# Mutating an antibody Fv against a thioredoxin family protein

The target is a thioredoxin family protein from Actinomycetes.

Target sequence: MDIELLYFDGCPNWQIARDQIAEALAATGNAGTPIVLRAIDTQDEAEREAFPGSPTIRIDRVDAFGPTTGVGLTCRVYHTANGPAGAPTVPDLVEALRQAELRRH

Starting Fv, numbered sequentially along each chain: VH: EVQLQQSGPELVKPGASVKISCKASGYTFTDSIINWVKQSHGKNLEWIGLIFPRYNDIRYNQKFKGKATLTVDKSSRTAYMELLSLTSEDSAVYYCARQRYGQLYSDVWGAGTTVTVSS VL: DIQMTQTTSSLSASLGDRVTISCRASQDIFELLHWYQQKPDGTVNLLIFYASNLHSGVPSRFSGSGSGTDYSLTISNLEQEDIATYFCQQAYQMPQTFGGGTKLEIK

A model of the two together, with the target as the first chain:
């Protein structure tokens, strides 16, 4: 299972997302799985990655909360059970990890 | 109840420095960003920067680099902004504002601190 | 930097009126737009976040709408306590930027 956290440094919620991913990994029996941090620093990088904003979480190279619109060096809004937010929740990440486990069969 | 209590008004001379405090209560201090905002002439709002205490992360509007310095004291749950080399253009009301954990908006604002720079 | 424009700097209306305040961004901000109310005493309150979401405790006569570059705040059934200056703010890119404000007065 490959975990990538893509971020734009100008949107500091990526640090919250990193902690939440670690918590979700522990909750699904995947503690110690590396989280690969990938900074997106330029518009060209954002376009090449189809980066919809910070933070973006990819599990096995798939955006865990896609599909999205927009590409850029920007902040990203997540639609959670508690309304819109600048990062996903731990329960959302647990579900995303479980869906990725199912796909690996 | 979430509150941000700012220090009182400051009357200072050109070339001096001033340090404004913003004491937080009613929430876990390290979980939320503190933004600082300048209001000039009772109208124009400008974002100065932010500090995220949990991660010791400090970001500045490029316009205010060298003018403002943001710090926190986690034990007293207090954020500080120091303004350096004051001129009349620094006369303004300065706000601190809490940005909720995982959010992109400021939901609680301090009452503001008036800084008056006079010769 | 993303420029936020509120072309109407002041507005007079009567109690009970419906008022709409406009805000335009210099580029698409994907609904990362907030509305703040500044009372005459300087108190600042969040009204609307992410373009259309009403903040807890804000009266339902306030609403937000818009997308892309064009956003608006609507106050229905204007009340005396609505005398304030209203600012839009984008949080899509740093530095965060504010509109110039729209001062609302009751005539």
């Amino acid at each position: 299972m490959d975990i990538e956290l893509l971020y734009f440094d100008g949107c500091p919620n990526w640090q919250i997302a990193r902690d939440q991913i670690a918590e979700a990994l522990a909750a699904t029996g995947n503690a110690g799985t590396p989280i690969v941090l990938r900074a997106i620093d330029t518009q060209d990088e954002a376009e090449r990655e189809a980066f919809p904003g910070s933070p973006t979480i990819r599990i096995d190279r798939v955006d865990a909360f896609g599909p999205t619109t927009g590409v850029g060096l920007t902040c990203r809004v997540y639609h959670t059970a508690n309304g819109p937010a600048g990062a996903p929740t731990v329960p959302d990440l647990v579900e995303a990890l479980r869906q990725a486990e199912l796909r690996r069969h | 109840e979430v509150q941000l209590q700012q220090s009182g008004p400051e009357l200072v001379k050109p070339g001096a420095s001033v340090k404004i405090s913003c004491k937080a209560s009613g929430y876990t201090f390290t979980d939320s960003i503190i933004n600082w905002v300048k209001q000039s002439h009772g109208k124009n709002l400008e974002w100065i920067g932010l500090i995220f205490p949990r991660y010791n992360d400090i970001r500045y509007n490029q316009k205010f680099k060298g003018k403002a310095t943001l710090t926190v004291d986690k034990s007293s749950r207090t954020a500080y902004m120091e303004l350096l080399s004051l001129t009349s253009e620094d006369s303004a009301v300065y706000y601190c504002a809490r940005q909720r954990y995982g959010q992109l908006y400021s939901d609680v604002w301090g009452a503001g601190t008036t800084v008056t720079v006079s010769s | 930097d993303i420029q936020m424009t509120q072309t109407t700097s002041s507005l007079s209306a009567s109690l009970g009126d419906r008022v709409t305040i406009s805000c335009r961004a210099s580029q698409d901000i994907f609904e990362l737009l907030h509305w703040y109310q500044q009372k005459p005493d300087g108190t600042v309150n969040l009204l609307i976040f992410y373009a259309s979401n009403l903040h807890s405790g804000v009266p339902s006569r306030f609403s937000g709408s818009g997308s892309g570059t064009d956003y608006s705040l609507t106050i229905s059934n204007l009340e005396q306590e609505d005398i304030a200056t209203y600012f839009c703010q984008q949080a899509y890119q740093m530095p965060q930027t504010f509109g110039g404000g729209t001062k609302l007065e009751i005539k």

Every structure and outcome here is a computed prediction, and nothing has been measured.

1. With heavy L104I and light F49L, predicted affinity falls sharply. In the starting design, heavy L104 in CDR-H3 rests against target C75 and G86, and light F49 in the framework meets target P84. The candidate cannot be placed reliably on the target, so the cost of these conservative changes has no clear structural explanation.

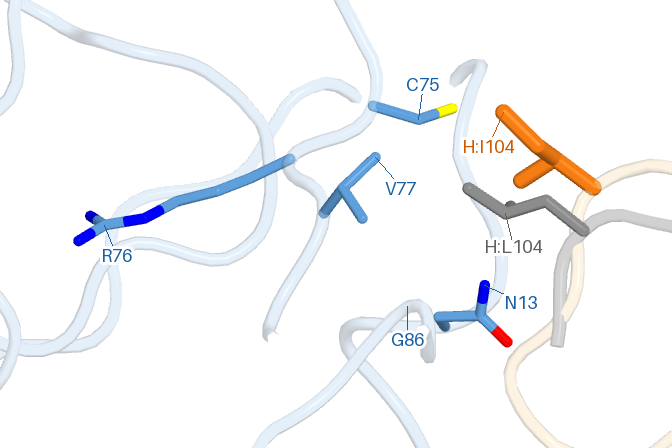
Heavy L104I near target C75 and G86, with the old side chain gray, the new one orange and target residues blue. The close-ups each come from a single predicted structure, whose polar contacts are dashed; the description keeps to bonds found in a majority of the models.

2. Heavy R54P/L104R with light Y50K is predicted to destabilize the complex greatly. The original residues supply, respectively, a salt bridge to target D19, packing against C75 and G86, and cover for V77, P84 and A85. No dependable pose emerges, but positive charges plausibly suit those nonpolar patches poorly.

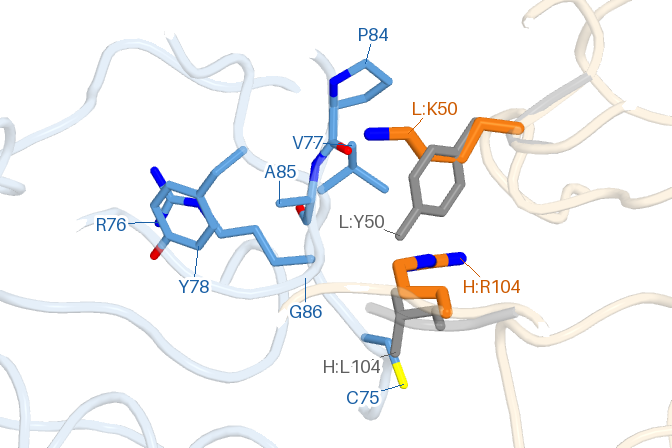
Heavy L104R and light Y50K, laid onto the earlier design's pose beside target C75, V77 and P84.

3. Light F30H/Y50M lowers predicted affinity. The histidine loses the phenylalanine's contact with target G70, while the methionine keeps target V77 and P84 but not A85. Heavy Q103 also loses its hydrogen bond to the target P84 backbone, suggesting that the tyrosine ring helps position its neighbors.

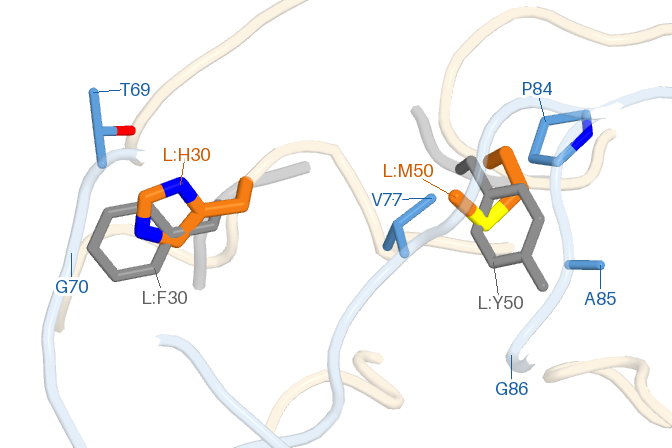
Light F30H/Y50M with target G70, V77, P84 and A85.

4. For heavy L104P with light Y92R, predicted affinity drops steeply, and the binding mode is uncertain. Light Y92 normally lies against target T74 and makes a backbone-to-backbone hydrogen bond with C75, which heavy L104 also touches. Proline may distort CDR-H3, and arginine lacks the tyrosine's aromatic ring.

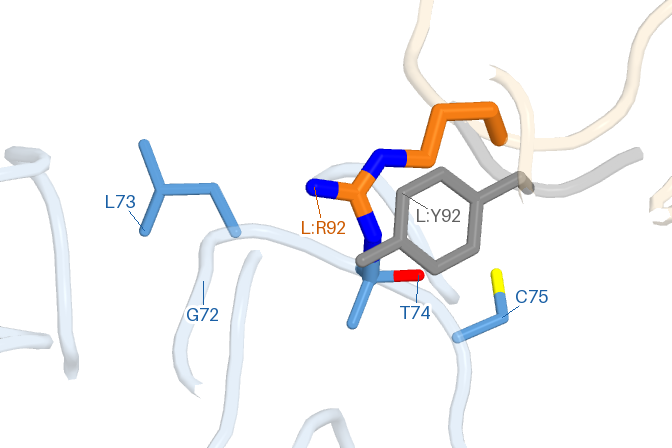
Light Y92R beside target T74 and C75.

5. With heavy D57T and light N53Y, predicted affinity rises sharply, and this candidate becomes the working design. Heavy T57 keeps the hydrogen bond to target Q15, and light Y53 still meets target P84. Heavy L50 replaces light M94 against target P12, while light F49 eases away from target P84. A ring against proline, or less negative charge near target D9, could explain the gain.

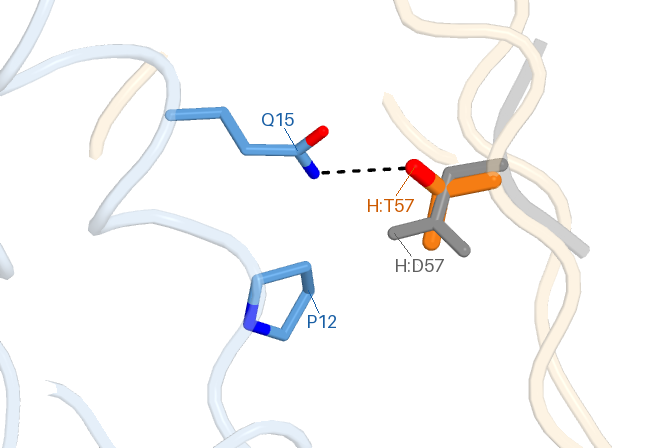
Heavy D57T beside target P12 and Q15.

6. Light Y50I/A91G is predicted to destabilize the complex. The isoleucine reaches target P84 but loses V77, and heavy Q103 again gives up its bond to the target P84 backbone. Light position 91 only grazes target C75 either way. New contacts elsewhere, including a light Y92 backbone bond to target T74, evidently do not compensate.

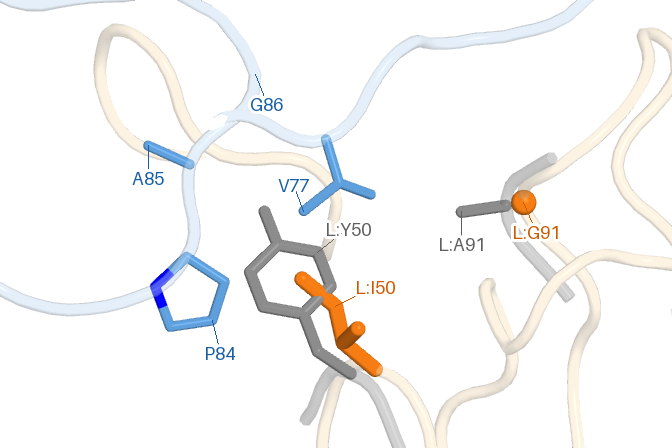
Light Y50I/A91G with target V77 and P84.

7. Heavy N56D/R100E with light L32I raises predicted affinity, and all three mutations are carried forward. Neither heavy position holds a lasting target contact before or after, and the isoleucine keeps target V77 while losing C75. The contacts do not explain the gain, which might come from loop conformation or longer-range electrostatics.

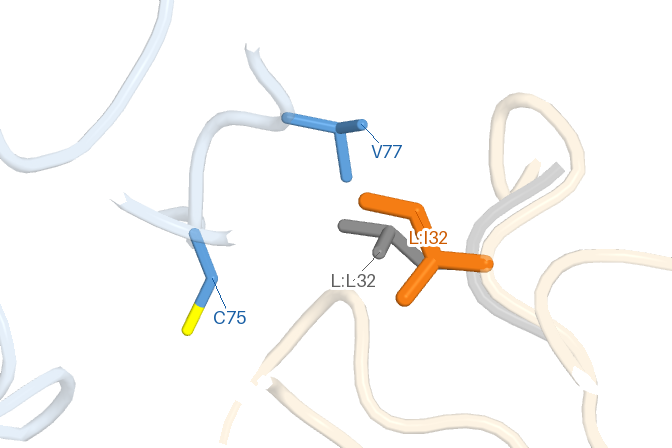
Light L32I beside target C75 and V77.

8. After light F49V/Y50Q, predicted affinity falls a long way. Light position 49 stays marginal, and the glutamine still touches target V77 and P84. The damage seems to lie in CDR-H3, where heavy Q103 lets go of target P84 and A85, and heavy L104 trades target C75 for G86.

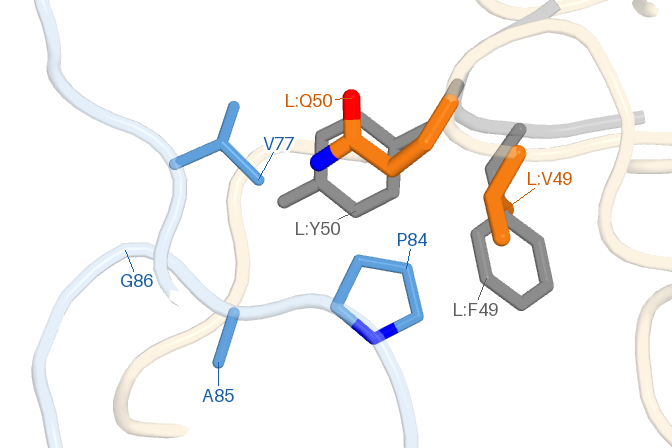
Light F49V/Y50Q with target V77, P84 and A85.

9. Heavy I33F/Y55R with light F30D is predicted to destabilize the complex strongly. Heavy Y55 lies along target helix residues Q15, I16 and D19, hydrogen bonding to D19 and the Q15 backbone. Arginine forms a salt bridge with target D19, but loses I16 and the backbone bond and approaches the like charge of R18. Heavy F33 still meets target P12, while light D30 leaves target G70.

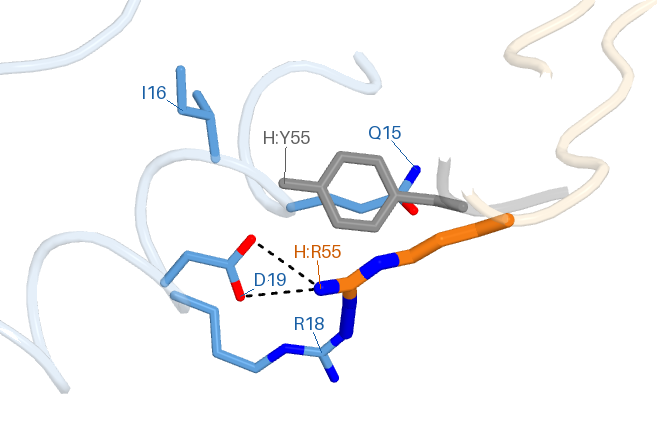
Heavy Y55R with target Q15, I16, R18 and D19.

10. Heavy T57Y/R59Y/Q103M brings a large fall in predicted affinity. Heavy Y57 takes over bonding to the target D9 backbone and both tyrosines add packing, but the salt bridge to target D9 and the threonine's bond to target Q15 disappear. Heavy M103 keeps only its backbone bond to target N13. Extra packing seems a poor exchange for these polar interactions.

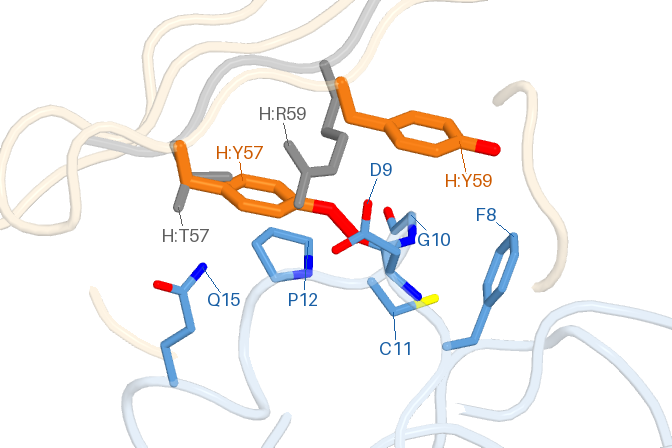
Heavy T57Y/R59Y near target D9, G10, P12 and Q15.

11. When heavy Y55V is paired with light I32R, predicted affinity plunges. No trustworthy pose is available to interpret. Valine cannot reproduce the tyrosine's side-chain hydrogen bonding, and arginine puts a charge where isoleucine met the nonpolar target V77, so either could be responsible.

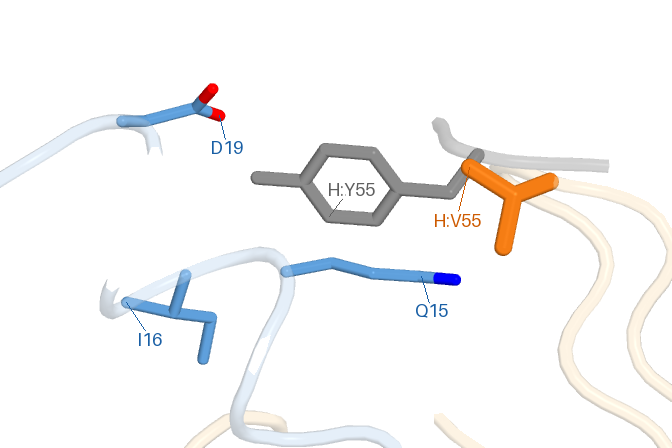
Heavy Y55V beside target Q15, I16 and D19.

12. With heavy G102D/L104Y, predicted affinity falls. The aspartate preserves the backbone bond to target G86, and the tyrosine reaches much further than leucine, bonding to target N13 and the backbones of S54, R76 and G86. Between them, however, heavy Q103 loses target N13 and A85, so the added bulk may unsettle the loop.

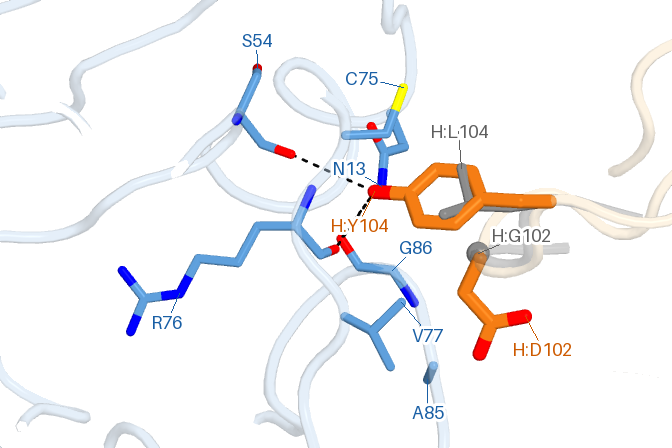
Heavy G102D/L104Y among target N13, S54, C75, R76 and G86.

13. Light A91T/Q93M is predicted to stabilize the complex, and both mutations join the working design. Light Q93 had only brushed target L73 and T74, whereas the methionine settles against T74. Light position 91 remains at the fringe of target C75. The new nonpolar packing is a likely contributor, though the threonine may also matter.

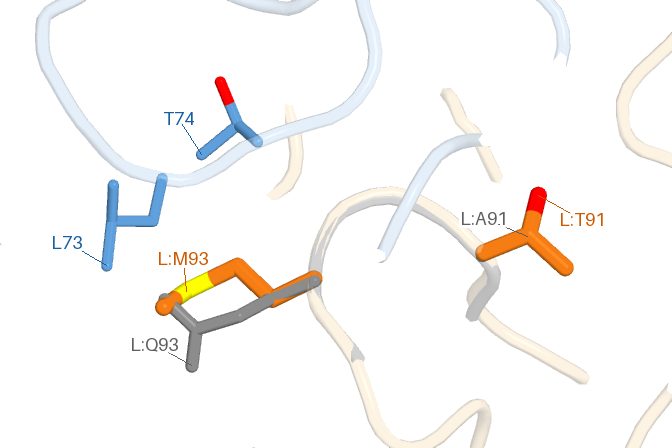
Light A91T/Q93M with target L73 and T74.

14. Heavy G102T with light M93Q sends predicted affinity steeply down. The reversion gives up the packing against target T74. Heavy T102 retains the backbone bond to target G86, but heavy Q103 loses its bond to target N13. The same loss accompanied heavy G102D, hinting that this turn needs glycine's small size or flexibility.

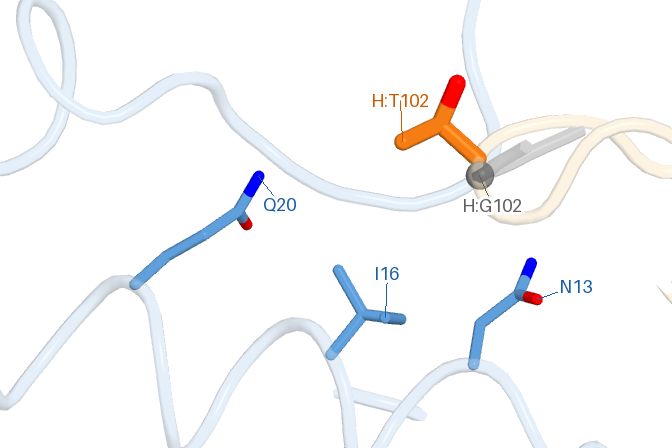
Heavy G102T near target N13, I16 and Q20.

15. Heavy L50A/L104W with light T91S is predicted to destabilize the complex severely. The alanine no longer reaches target P12, and the serine stays peripheral. The tryptophan spreads over target C11, N13, C75 and G86 and bonds to the R76 backbone. Lost proline packing, or strain from the large ring, may outweigh those additions.

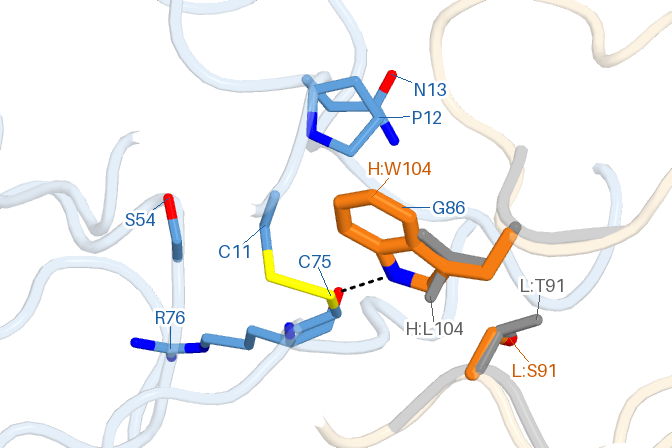
Heavy L104W and light T91S with target C11, N13, C75 and R76.

16. For heavy Y55R with light Y53R, the fall in predicted affinity is large. The tyrosines had covered the target's Q15 to D19 stretch and P84, respectively. The candidate has no well-defined pose, so it is only an inference that flexible, charged side chains replace these rings poorly.

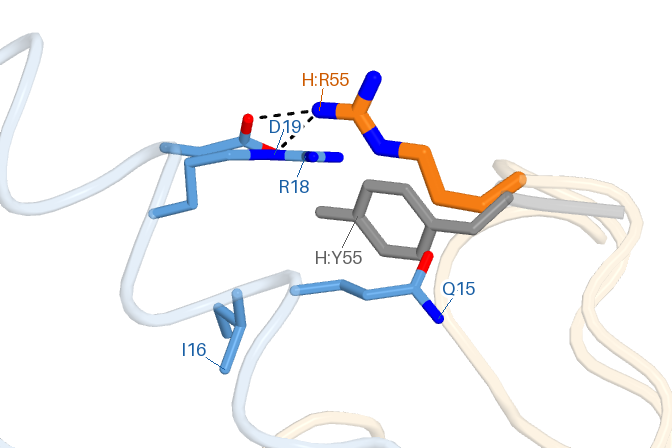
Heavy Y55R near target Q15, I16, R18 and D19.

17. Light Y50T/Y53G lowers predicted affinity greatly. The threonine keeps target P84 but loses V77, and the glycine makes no lasting contact. Light F49 returns to target P84 and heavy L104 shifts from target C75 to V77 and G86, yet heavy Q103 loses target P84 and A85. The neighbors apparently cannot stand in for the missing rings.

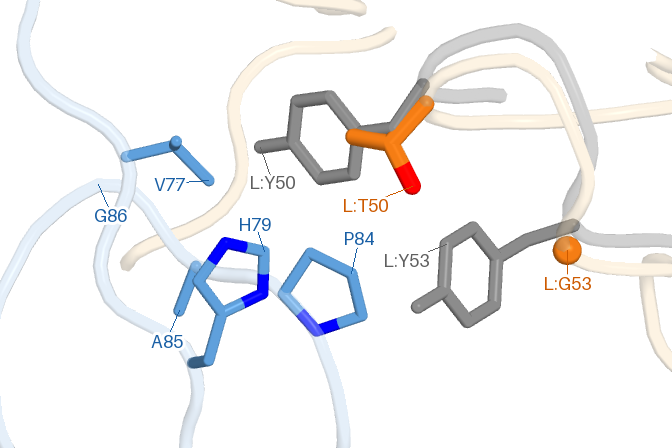
Light Y50T/Y53G with target V77, H79, P84 and A85.

The best design overall is candidate 13, carrying heavy N56D/D57T/R100E and light L32I/N53Y/A91T/Q93M. Its predicted affinity is far above that of the start, and its interface is modelled with confidence.

Final sequence: VH: EVQLQQSGPELVKPGASVKISCKASGYTFTDSIINWVKQSHGKNLEWIGLIFPRYDTIRYNQKFKGKATLTVDKSSRTAYMELLSLTSEDSAVYYCARQEYGQLYSDVWGAGTTVTVSS VL: DIQMTQTTSSLSASLGDRVTISCRASQDIFEILHWYQQKPDGTVNLLIFYASYLHSGVPSRFSGSGSGTDYSLTISNLEQEDIATYFCQQTYMMPQTFGGGTKLEIK

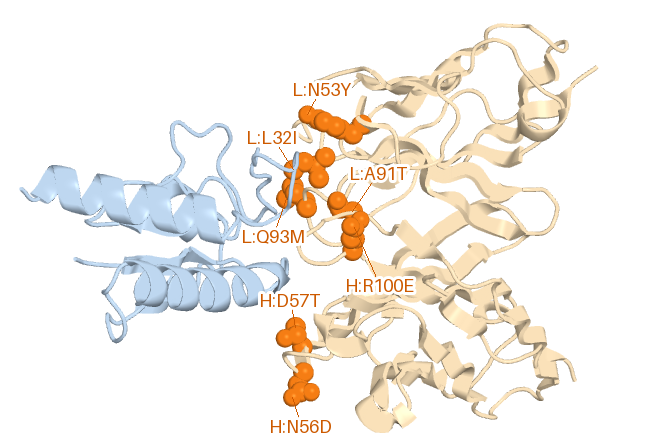
The final complex, with the target pale blue, the binder pale orange and side chains that differ from the start as orange spheres.

On the heavy chain, the predictions favor Y55 lying along the target helix at Q15, I16 and D19, with a small hydrogen-bonding residue at heavy 57 and a positive heavy R59 facing target D9. Heavy I33, L50, F52 and Y101 provide nonpolar cover for target P12 and I16. In CDR-H3 they favor keeping heavy G102, Q103 and L104, which together engage target N13, C75 and P84 to G86.

On the light chain, they favor tyrosines at 50 and 53 over target P84, and nonpolar side chains at light 30, 32, 93 and 94 against target G70, V77, T74 and F8, respectively. Light Y92 adds the backbone pairing with target C75.

The changes to avoid are those that shrink or charge these packing residues, replace heavy G102, or enlarge heavy L104 merely to add contacts. Every candidate altering heavy Y55, heavy L104 or light Y50 has lower predicted affinity, although the mutations always come in groups, so each single-position preference remains an inference.